Reading a nanobody interface on a helix-turn-helix protein

The target is a DNA-binding helix-turn-helix protein from [Clostridium] leptum, possibly one domain of it: MKNLFGAILQELRKDHKITQKDLADILGVTSKTISNYETGSQFPDLLIIIKLAEYFDVNMDYLGGRTRISSKWETIEKGLEVNNLNLNLDDLLTLDNEDKKLIISFIKRLRKQKSYPQKNKNSI

The starting design is a nanobody, numbered, like the target, sequentially along the chain shown: QVQLQESGGGLVQPGGSLRLSCAASGTNVKLNNMGWYRQAPGKERELVASITSKSRTLYAESVEGRFTISRDNVKNTLYLQMNSLKPEDTAMYYCRDFDTDSWGQGTQVTVSS

Predicted structure:
């Protein structure tokens, strides 16, 4: 899996409909430098990576290719908040396997019943 | 039909301020990725400020801290607030909707004494 960062950067850039030159203008680098980032012949410093993650609204692990879940942690926590239920992600993750299976089966039944939108590969 | 119409350009003294407006029709400013470009005489058009559909902003180093991109979803209008203007900010400024690949006609900003 060479250059996962470069491929992810190119995907994000194309999804936002901006050119390599547009990114170069904003980041204060050349279009060749952006091309090198995307091909993997050059890697940006940490500050540029942070700017890219903030701009594209993705977590650092996604941009680095460690996960396909692009949502920021705080966005996931807000999506799981329900008034007066005091649920956090840690409560969910520490359940034993049988309780997890029960919750998953309940979620699947509710999704069938209510016709929710299809899950995005890059979201929970 | 997507239409973008810039306004608010003009002649201003160094250190002055201008607010550019980009009134949009046929598209929804709230939902789209948008940006401001400029083109100085003899130079290529360059992106100087952008705002994503999630309201994340990014600025070129040359304008960061002086320019602010924003939008008014009720008026369906994109703005560029330009403060502390310098002669090197003199350019034709263009609004672009990235999602529709639409451009305005441009508005001239001239910074000189």
């Amino acid at each position: 899996m060479k250059n996962l960062f470069g491929a992810i950067l190119q995907e994000l850039r194309k999804d936002h409909k901006i050119t390599q030159k547009d990114l170069a203008d904003i980041l204060g680098v050349t279009s060749k430098t952006i091309s090198n980032y995307e091909t993997g012949s050059q890697f940006p410093d940490l500050l540029i990576i942070i700017k890219l993650a903030e701009y594209f609204d993705v977590n650092m692990d996604y941009l680095g290719g460690r996960t396909r879940i692009s949502s920021k942690w705080e966005t996931i926590e807000k999506g799981l908040e329900v008034n007066n239920l005091n649920l956090n992600l840690d409560d969910l993750l520490t359940l034993d396997n049988e309780d997890k299976k029960l919750i998953i089966s309940f979620i699947k039944r509710l999704r069938k019943q209510k016709s929710y939108p299809q899950k995005n590969k890059n979201s929970i | 039909q997507v239409q973008l119409q810039e306004s608010g350009g003009g002649l201003v003294q160094p250190g002055g301020s201008l607010r550019l407006s980009c009134a949009a029709s046929g598209t929804n400013v709230k939902l789209n990725n948008m940006g401001w470009y400029r083109q100085a005489p003899g130079k290529e058009r360059e992106l100087v400020a952008s705002i994503t559909s999630k309201s994340r902003t990014l600025y070129a180093e040359s304008v960061e801290g002086r320019f602010t991109i924003s939008r008014d979803n009720v008026k369906n209008t994109l703005y560029l607030q330009m403060n502390s203007l310098k002669p090197e900010d003199t350019a034709m400024y263009y609004c672009r909707d990235f999602d529709t690949d639409s451009w305005g006609q441009g508005t001239q900003v001239t910074v000189s004494s």

Every structure, contact and verdict on binding below comes from computation, and none of it has been measured at the bench.

What happens if a small polar side chain in CDR2 loses its hydroxyl? The first variant carries p.Ser50Ala. In the starting design, the binder's Ser50 hydrogen-bonds to the target's Tyr55 and rests against it. The variant scores below the parent sequence, which therefore stays in place. The model settles on no trustworthy placement for it, so there are no new contacts to read. Alanine cannot make the side-chain hydrogen bond that serine can, which may be part of the cost.

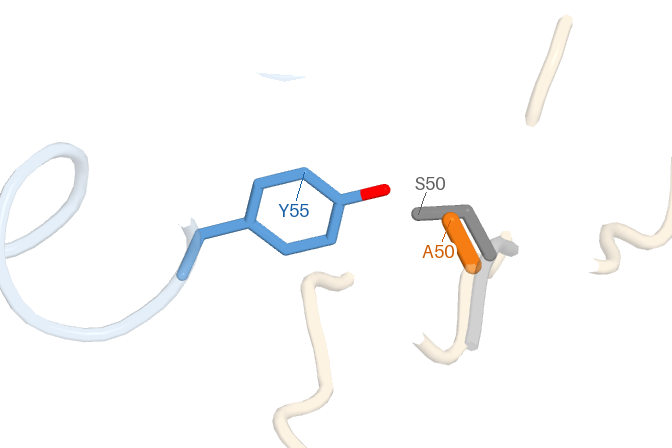
Close-up of p.Ser50Ala beside the target's Tyr55, with the old side chain in gray, the new one in orange and the target residue in blue. Throughout, dashed lines are the polar contacts of just the one model drawn; only those that persist from model to model count as bonds in the text.

Can an aromatic ring replace a positive charge further along CDR2? In the parent sequence, the binder's Arg56 forms a salt bridge with the target's Asp57 and packs against Tyr55 and Asp57, although it also sits near the like-charged Lys72. The substitution is p.Arg56Tyr. By the score, this variant is far inferior, and the parent is kept. Its pose is too uncertain to show what Tyr56 touches. A likely reason is charge: tyrosine offers a ring to Tyr55 but nothing to pair with Asp57.

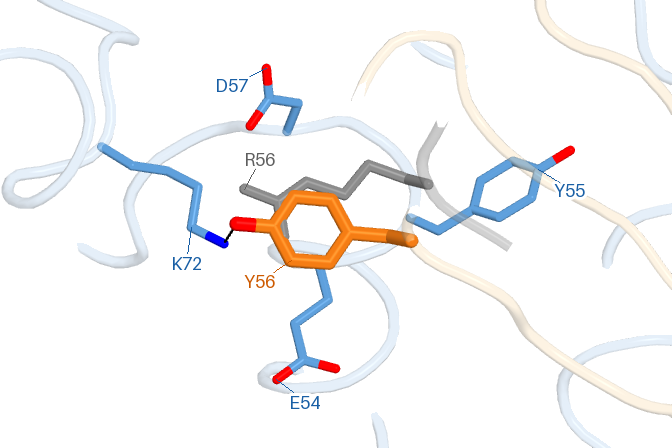
Close-up of p.Arg56Tyr with the target's Glu54, Tyr55, Asp57 and Lys72.

How much does one carbon matter at a greasy contact? Leu58, at the end of the binder's CDR2, packs against the target's Ile26 and Tyr55. The next variant shortens it with p.Leu58Val. It lands far below the parent sequence, which is retained. Again, no reliable arrangement emerges from the model. Valine is still hydrophobic, so the inference is about size: the smaller side chain probably fills less of the space beside Ile26 and Tyr55.

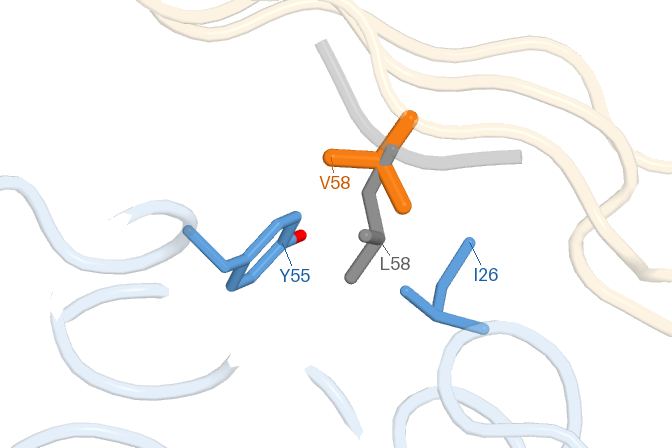
Close-up of p.Leu58Val with the target's Ile26 and Tyr55.

Does the neighboring position need its aromatic ring? Tyr59 of the binder makes only a marginal contact with the target's Ile26, and p.Tyr59Leu swaps it for an aliphatic side chain. This variant scores above the parent sequence and becomes the new parent, so Leu59 is carried forward. The contact itself looks much the same, with Leu59 just grazing Ile26. The listed contacts do not explain the gain.

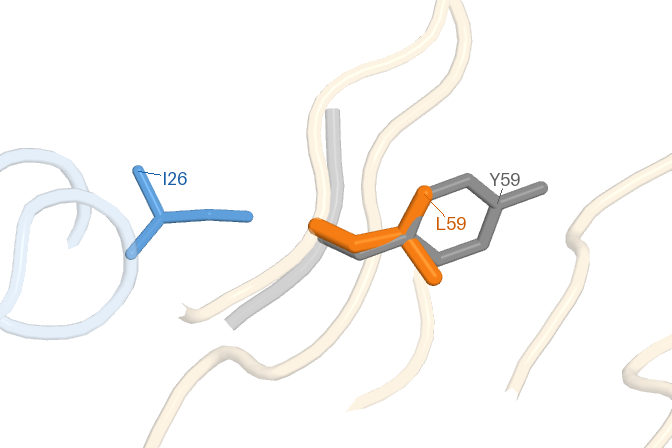
Close-up of p.Tyr59Leu with the target's Ile26.

Over in CDR3, can a branched aliphatic side chain do the work of a phenyl ring? The binder's Phe98 lies against the target's Lys17 and Ile18. With p.Phe98Val, the variant falls far below the parent sequence, and Phe98 remains. No dependable pose is available to reveal the new surroundings. Valine is smaller and has no ring, so it probably covers less of Lys17 and Ile18.

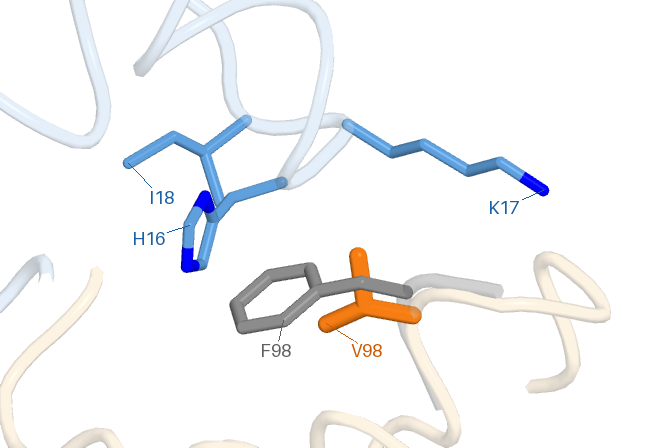
Close-up of p.Phe98Val with the target's His16, Lys17 and Ile18.

What about three CDR2 changes at once: p.Thr52Ala, p.Arg56Asn and p.Leu59Met? In the parent, Thr52 packs on the target's His16 and Tyr55, Arg56 forms salt bridges with Glu54 and Asp57, and Leu59 grazes Ile26. The triple variant is inferior by the score and is not adopted. Ala52 keeps only a slight touch on Tyr55, Met59 still grazes Ile26, and Asn56 hydrogen-bonds through its side chain to the backbone of Glu54 and Tyr55. Those hydrogen bonds may not make up for the lost charge pairs, but the three effects cannot be separated.

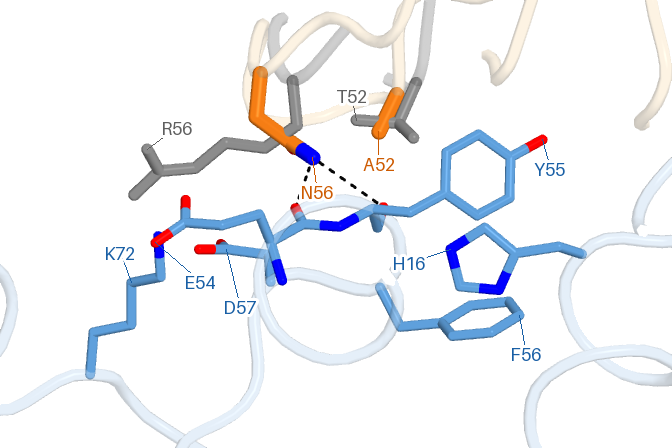
Close-up of p.Arg56Asn and p.Thr52Ala with the target's His16, Glu54, Tyr55, Phe56, Asp57 and Lys72.

And if position 56 has no side chain at all? Here p.Arg56Gly stands alone, removing the arginine that pairs with the target's Glu54 and Asp57 and packs on Tyr55 and Asp57. The result is a score below the parent sequence, so Arg56 stays. Gly56 retains faint contact with Glu54 and Tyr55, and the binder's nearby Lys54 also loses its salt bridge with Asp57. Losing positive charge next to two acidic residues is the plausible cause.

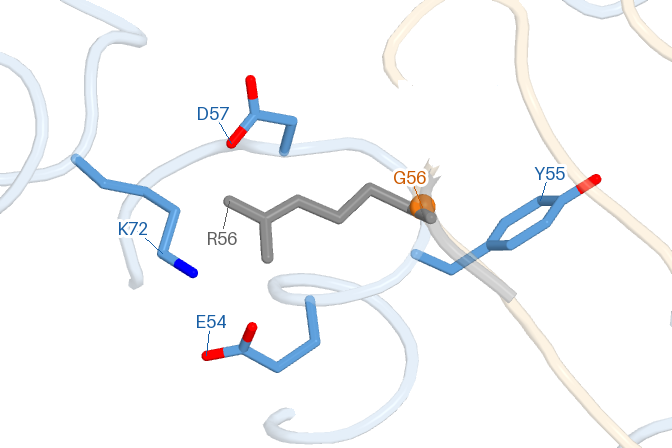
Close-up of p.Arg56Gly with the target's Glu54, Tyr55, Asp57 and Lys72.

Could the binder trade polarity in CDR1 and charge in CDR2 for nonpolar side chains? This variant pairs p.Asn33Val with p.Lys54Pro. Asn33 only skims the target's His16, whereas Lys54 packs on Asp57 and forms a salt bridge with it. The pair scores far below the parent sequence, and neither change is kept. The model cannot place the complex with confidence. Proline has no charge to offer Asp57, which is a reasonable suspect, though the pair does not show which substitution does more harm.

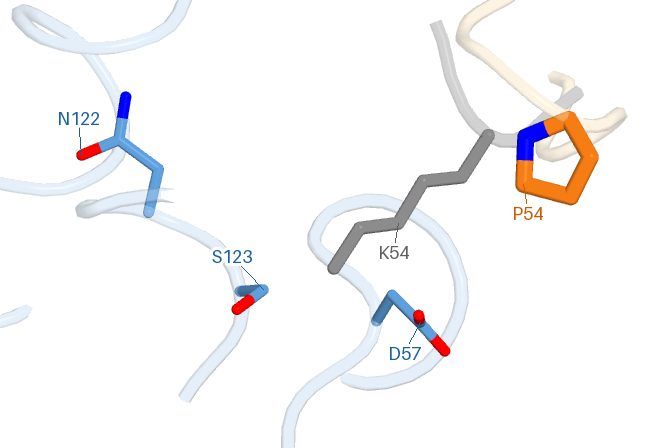
Close-up of p.Lys54Pro, laid onto the earlier design's pose, with the target's Asp57, Asn122 and Ser123.

Does CDR3 accept a charged side chain while position 59 returns to its original tyrosine? The substitutions are p.Leu59Tyr and p.Phe98Lys. Leu59 has its slight contact with the target's Ile26, and Phe98 packs on Lys17 and Ile18. Together they are far inferior by the score, and the parent continues unchanged. No convincing pose is found. A lysine at 98 would put positive charge near the target's Lys17 and give up the ring, but the reversal at 59 may contribute too.

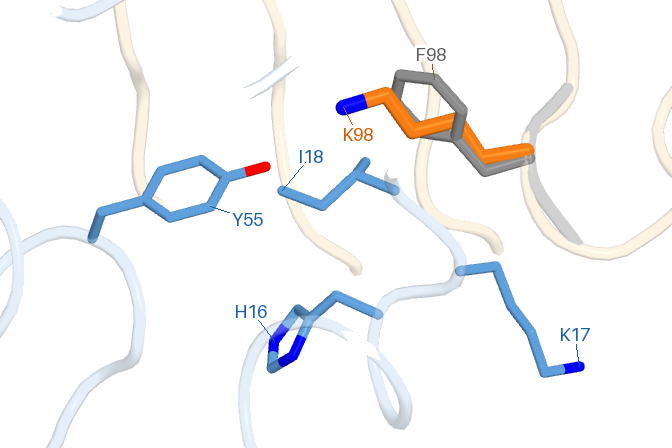
Close-up of p.Phe98Lys, laid onto the earlier design's pose, with the target's His16, Lys17, Ile18 and Tyr55.

Would larger side chains fill the surface around the target's His16 and Tyr55 better? The next variant combines p.Asn33Gln, p.Thr52Leu and p.Leu59Phe. Before the change, Asn33 brushes His16, Thr52 packs on His16 and Tyr55, and Leu59 grazes Ile26. The variant comes out far below the parent sequence, which is kept. With no well-defined pose, its contacts are unknown. All three side chains grow, so crowding is possible, but nothing here singles out one of them.

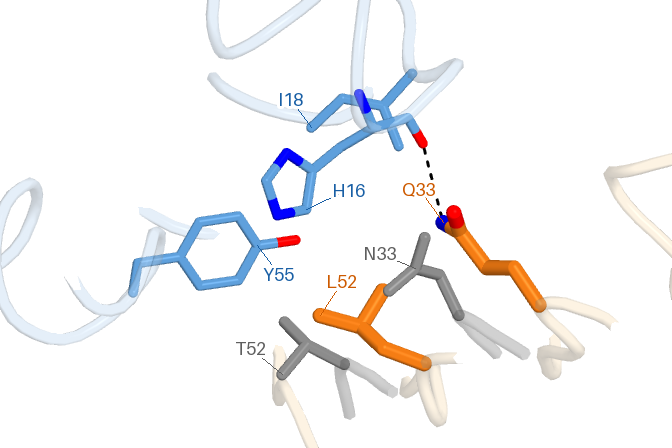
Close-up of p.Thr52Leu and p.Asn33Gln with the target's His16, Ile18 and Tyr55.

Can the binder lose bulk in CDR2 if it keeps a ring in CDR3? This variant carries p.Leu58Gly, p.Leu59Val and p.Phe98Tyr. In the parent, Leu58 packs on the target's Ile26, Lys51 and Tyr55, Leu59 skims Ile26, and Phe98 covers Lys17 and Ile18. The score drops far below that of the parent sequence, and all three changes are discarded. The modelled placement is too unsure to interpret. Glycine removes the whole hydrophobic side chain at 58, a likely burden, while the share due to Tyr98 or Val59 stays open.

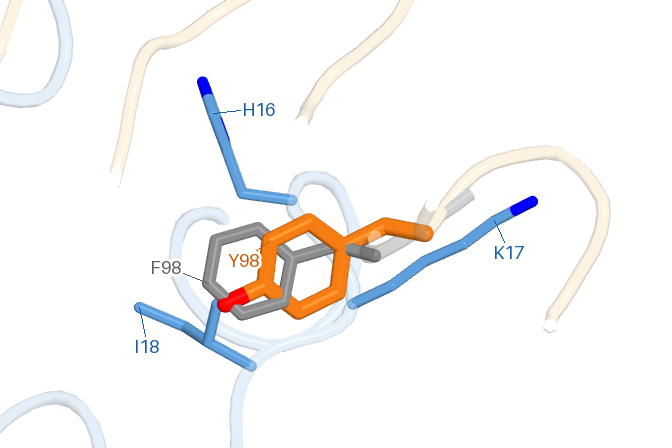
Close-up of p.Phe98Tyr with the target's His16, Lys17 and Ile18.

Is Lys54 there for its length or for its charge? With p.Lys54Ile, the binder loses the lysine that both packs on the target's Asp57 and forms a salt bridge with it. This single substitution scores below the parent sequence, so Lys54 holds its place. Ile54 still packs on Asp57, but the salt bridge is gone. That points to charge as the likely difference: an aliphatic side chain is a poor partner for an acid.

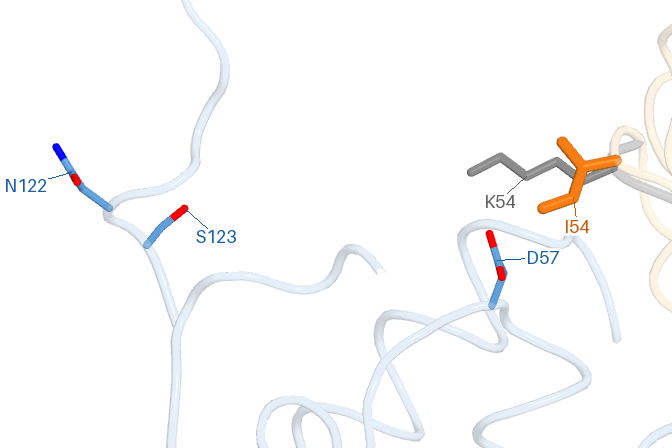
Close-up of p.Lys54Ile with the target's Asp57, Asn122 and Ser123.

What if position 58 turns acidic? The variant joins p.Leu58Asp to p.Asn33Gln. Leu58 packs on the target's Ile26, Lys51 and Tyr55, and Asn33 lightly touches His16. By the score, the pair is far inferior to the parent sequence, which stands. No firm pose supports a reading of the new contacts. An aspartate might attract Lys51, but it is small and charged beside Ile26, and that mismatch may weigh more. Gln33 could also play a part.

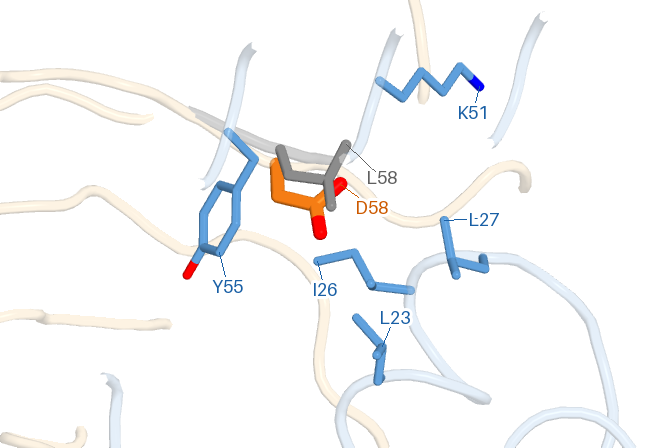
Close-up of p.Leu58Asp, laid onto the earlier design's pose, with the target's Leu23, Ile26, Leu27, Lys51 and Tyr55.

Does glycine at 56 fare any differently in other company? Here p.Arg56Gly comes with p.Met34Leu in CDR1 and p.Leu59Tyr. Met34 has no steady contact with the target, Arg56 has its salt bridges with Glu54 and Asp57, and Leu59 grazes Ile26. The trio scores far below the parent sequence and is set aside. Its pose is not trustworthy. Loss of the arginine's charge fits the drop, and the return to Tyr59 may deepen it, but the effect of Leu34 is not isolated.

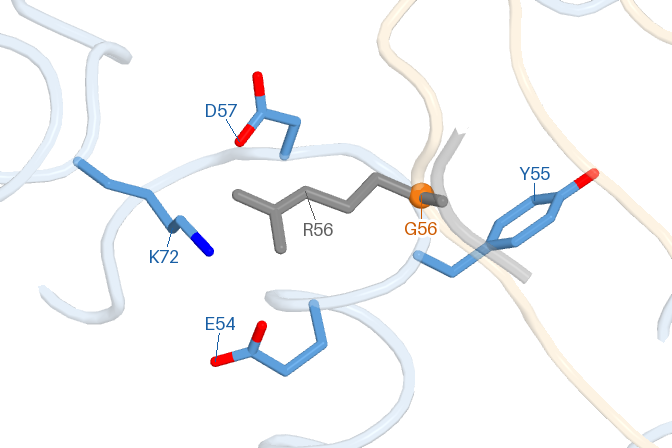
Close-up of p.Arg56Gly with the target's Glu54, Tyr55, Asp57 and Lys72.

Can a slightly longer acid in CDR3 reach a nearby lysine? Asp99 of the binder just touches the target's Lys17, and p.Asp99Glu adds one carbon while keeping the negative charge. The variant scores about level with the parent sequence, so Asp99 is retained. Glu99 does gain a salt bridge with Lys17. Apparently that contact adds little to the predicted binding, or something else offsets it.

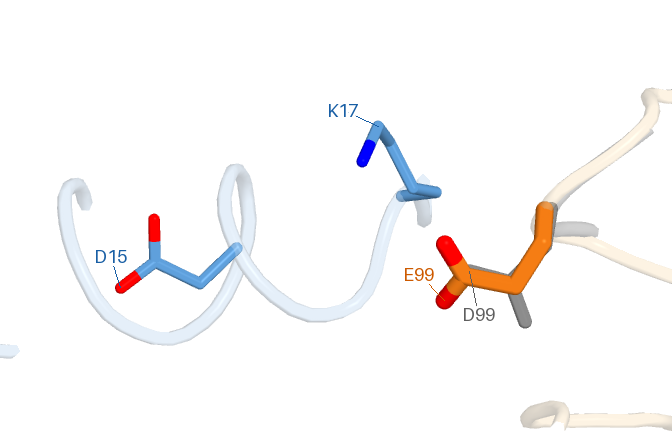
Close-up of p.Asp99Glu with the target's Asp15 and Lys17.

Does the shape of the hydrophobic side chain at 58 matter if its size holds? Leucine and isoleucine have the same number of atoms, and p.Leu58Ile only moves the branch. Leu58 packs on the target's Ile26, Lys51 and Tyr55. The two sequences are practically even by the score, and the parent keeps Leu58. Ile58 still packs on Ile26 and Tyr55, though no longer on Lys51. Similar bulk and greasiness probably account for the tie.

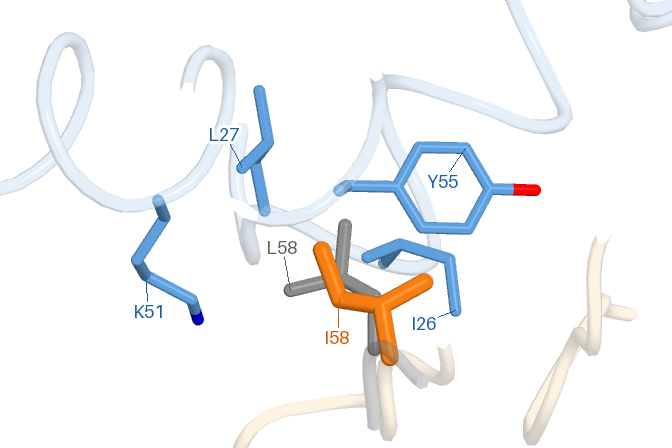
Close-up of p.Leu58Ile with the target's Ile26, Leu27, Lys51 and Tyr55.

How about a shorter polar residue in CDR1 and a flexible one in CDR2? This variant has p.Asn33Ser and p.Leu59Met, at two positions that make only light contacts in the parent, Asn33 with the target's His16 and Leu59 with Ile26. It scores far below the parent sequence and is dropped. The model gives no secure pose, and such slight contacts do not explain so large a fall.

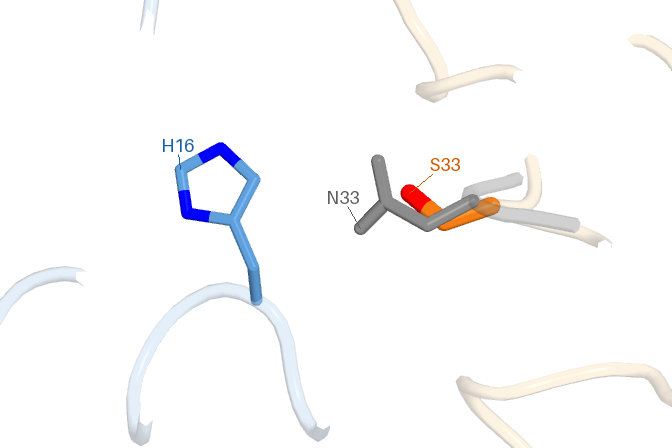
Close-up of p.Asn33Ser with the target's His16.

What does alanine at 50 do alongside a new hydrophobic residue at 58? The variant combines p.Ser50Ala with p.Leu58Met. Ser50 hydrogen-bonds to the target's Tyr55 and packs on it, while Leu58 packs on Ile26, Lys51 and Tyr55. This pair is superior by the score and becomes the parent sequence, with Ala50 and Met58 both carried forward. Ala50 still packs on Tyr55 without the hydrogen bond, and Met58 packs on Ile26 and Tyr55. Methionine is hydrophobic and flexible, which may suit this surface, but the gain belongs to the pair.

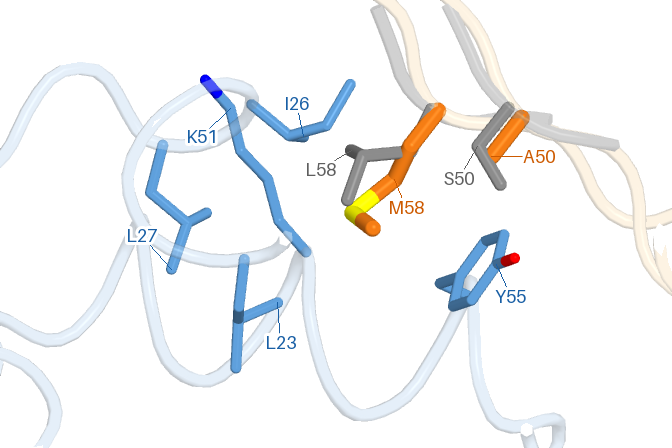
Close-up of p.Leu58Met and p.Ser50Ala with the target's Leu23, Ile26, Leu27, Lys51 and Tyr55.

Can an acid move, in effect, from CDR3 to CDR1? The variant brings together p.Asn33Asp, p.Ser55Asn in CDR2 and p.Asp99Gly. Asn33 skims the target's Asp15 and His16, Ser55 has no steady contact, and Asp99 only touches Lys17. The variant scores above the parent sequence, and all three substitutions are adopted. Asp33 now hydrogen-bonds to His16, and the binder's Phe98 gains packing on Lys17, while Thr52 loses its packing on His16. The new hydrogen bond may help, but the three contributions cannot be told apart.

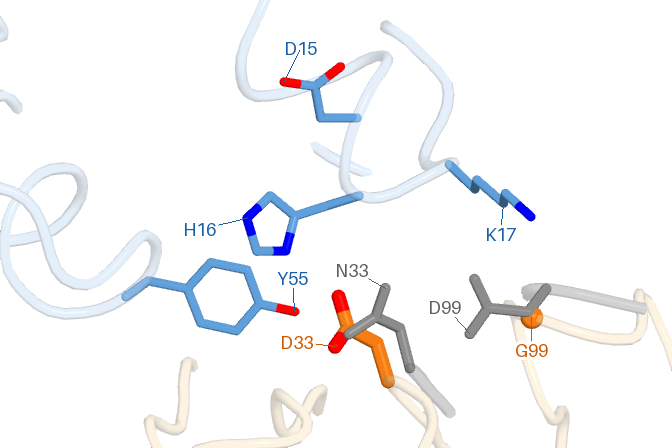
Close-up of p.Asn33Asp and p.Asp99Gly with the target's Asp15, His16, Lys17 and Tyr55.

This last variant is the overall best. It scores far above the starting design, with a predicted interface of moderate confidence, and differs from it by Asp33, Ala50, Asn55, Met58, Leu59 and Gly99: QVQLQESGGGLVQPGGSLRLSCAASGTNVKLNDMGWYRQAPGKERELVAAITSKNRTMLAESVEGRFTISRDNVKNTLYLQMNSLKPEDTAMYYCRDFGTDSWGQGTQVTVSS

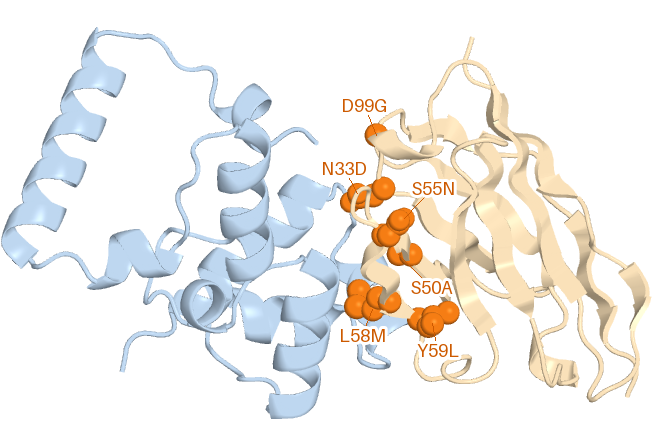
The whole final complex, with the target in pale blue, the binder in pale orange and the side chains that differ from the start shown as orange spheres.

What, then, does this target want from a binder? The predictions favor positive charge facing its acidic patch. Arg56 pairs with the target's Glu54 and Asp57, and Lys54 pairs with Asp57; uncharged replacements at either position score lower, whether alone or in combination.

Beside Ile26 and Tyr55, position 58 favors a hydrophobic side chain of good size. Leucine and isoleucine are level, and methionine appears in a winning pair. Valine alone is far worse, and glycine and aspartate occur only in losing combinations. Next door, leucine at 59 is preferred over tyrosine, for reasons the contacts leave unclear.

In CDR3, Phe98 is the side chain to keep against Lys17 and Ile18. Valine fails alone, while lysine and tyrosine fail in company. Position 99 looks more tolerant, since glutamate changes little and glycine sits in the best design.

Some lessons stay tentative. Asp33 may suit His16, but it arrives with two other changes. Ala50 loses alone in the starting design, yet belongs to a winning pair later, so its value seems to depend on context. Thr52 is best left alone for now, as its replacements appear only in losing groups.

The framework also carries part of the modelled interface: Tyr37 and CDR3's Arg96 engage the target's Asp22, Leu47 packs on Asp22 and Ile26, and Glu64 pairs with Lys51. None of these is varied here, so keeping them is the cautious choice. Above all, the predictions advise against removing charge opposite Glu54 and Asp57, or bulk opposite Ile26 and Ile18.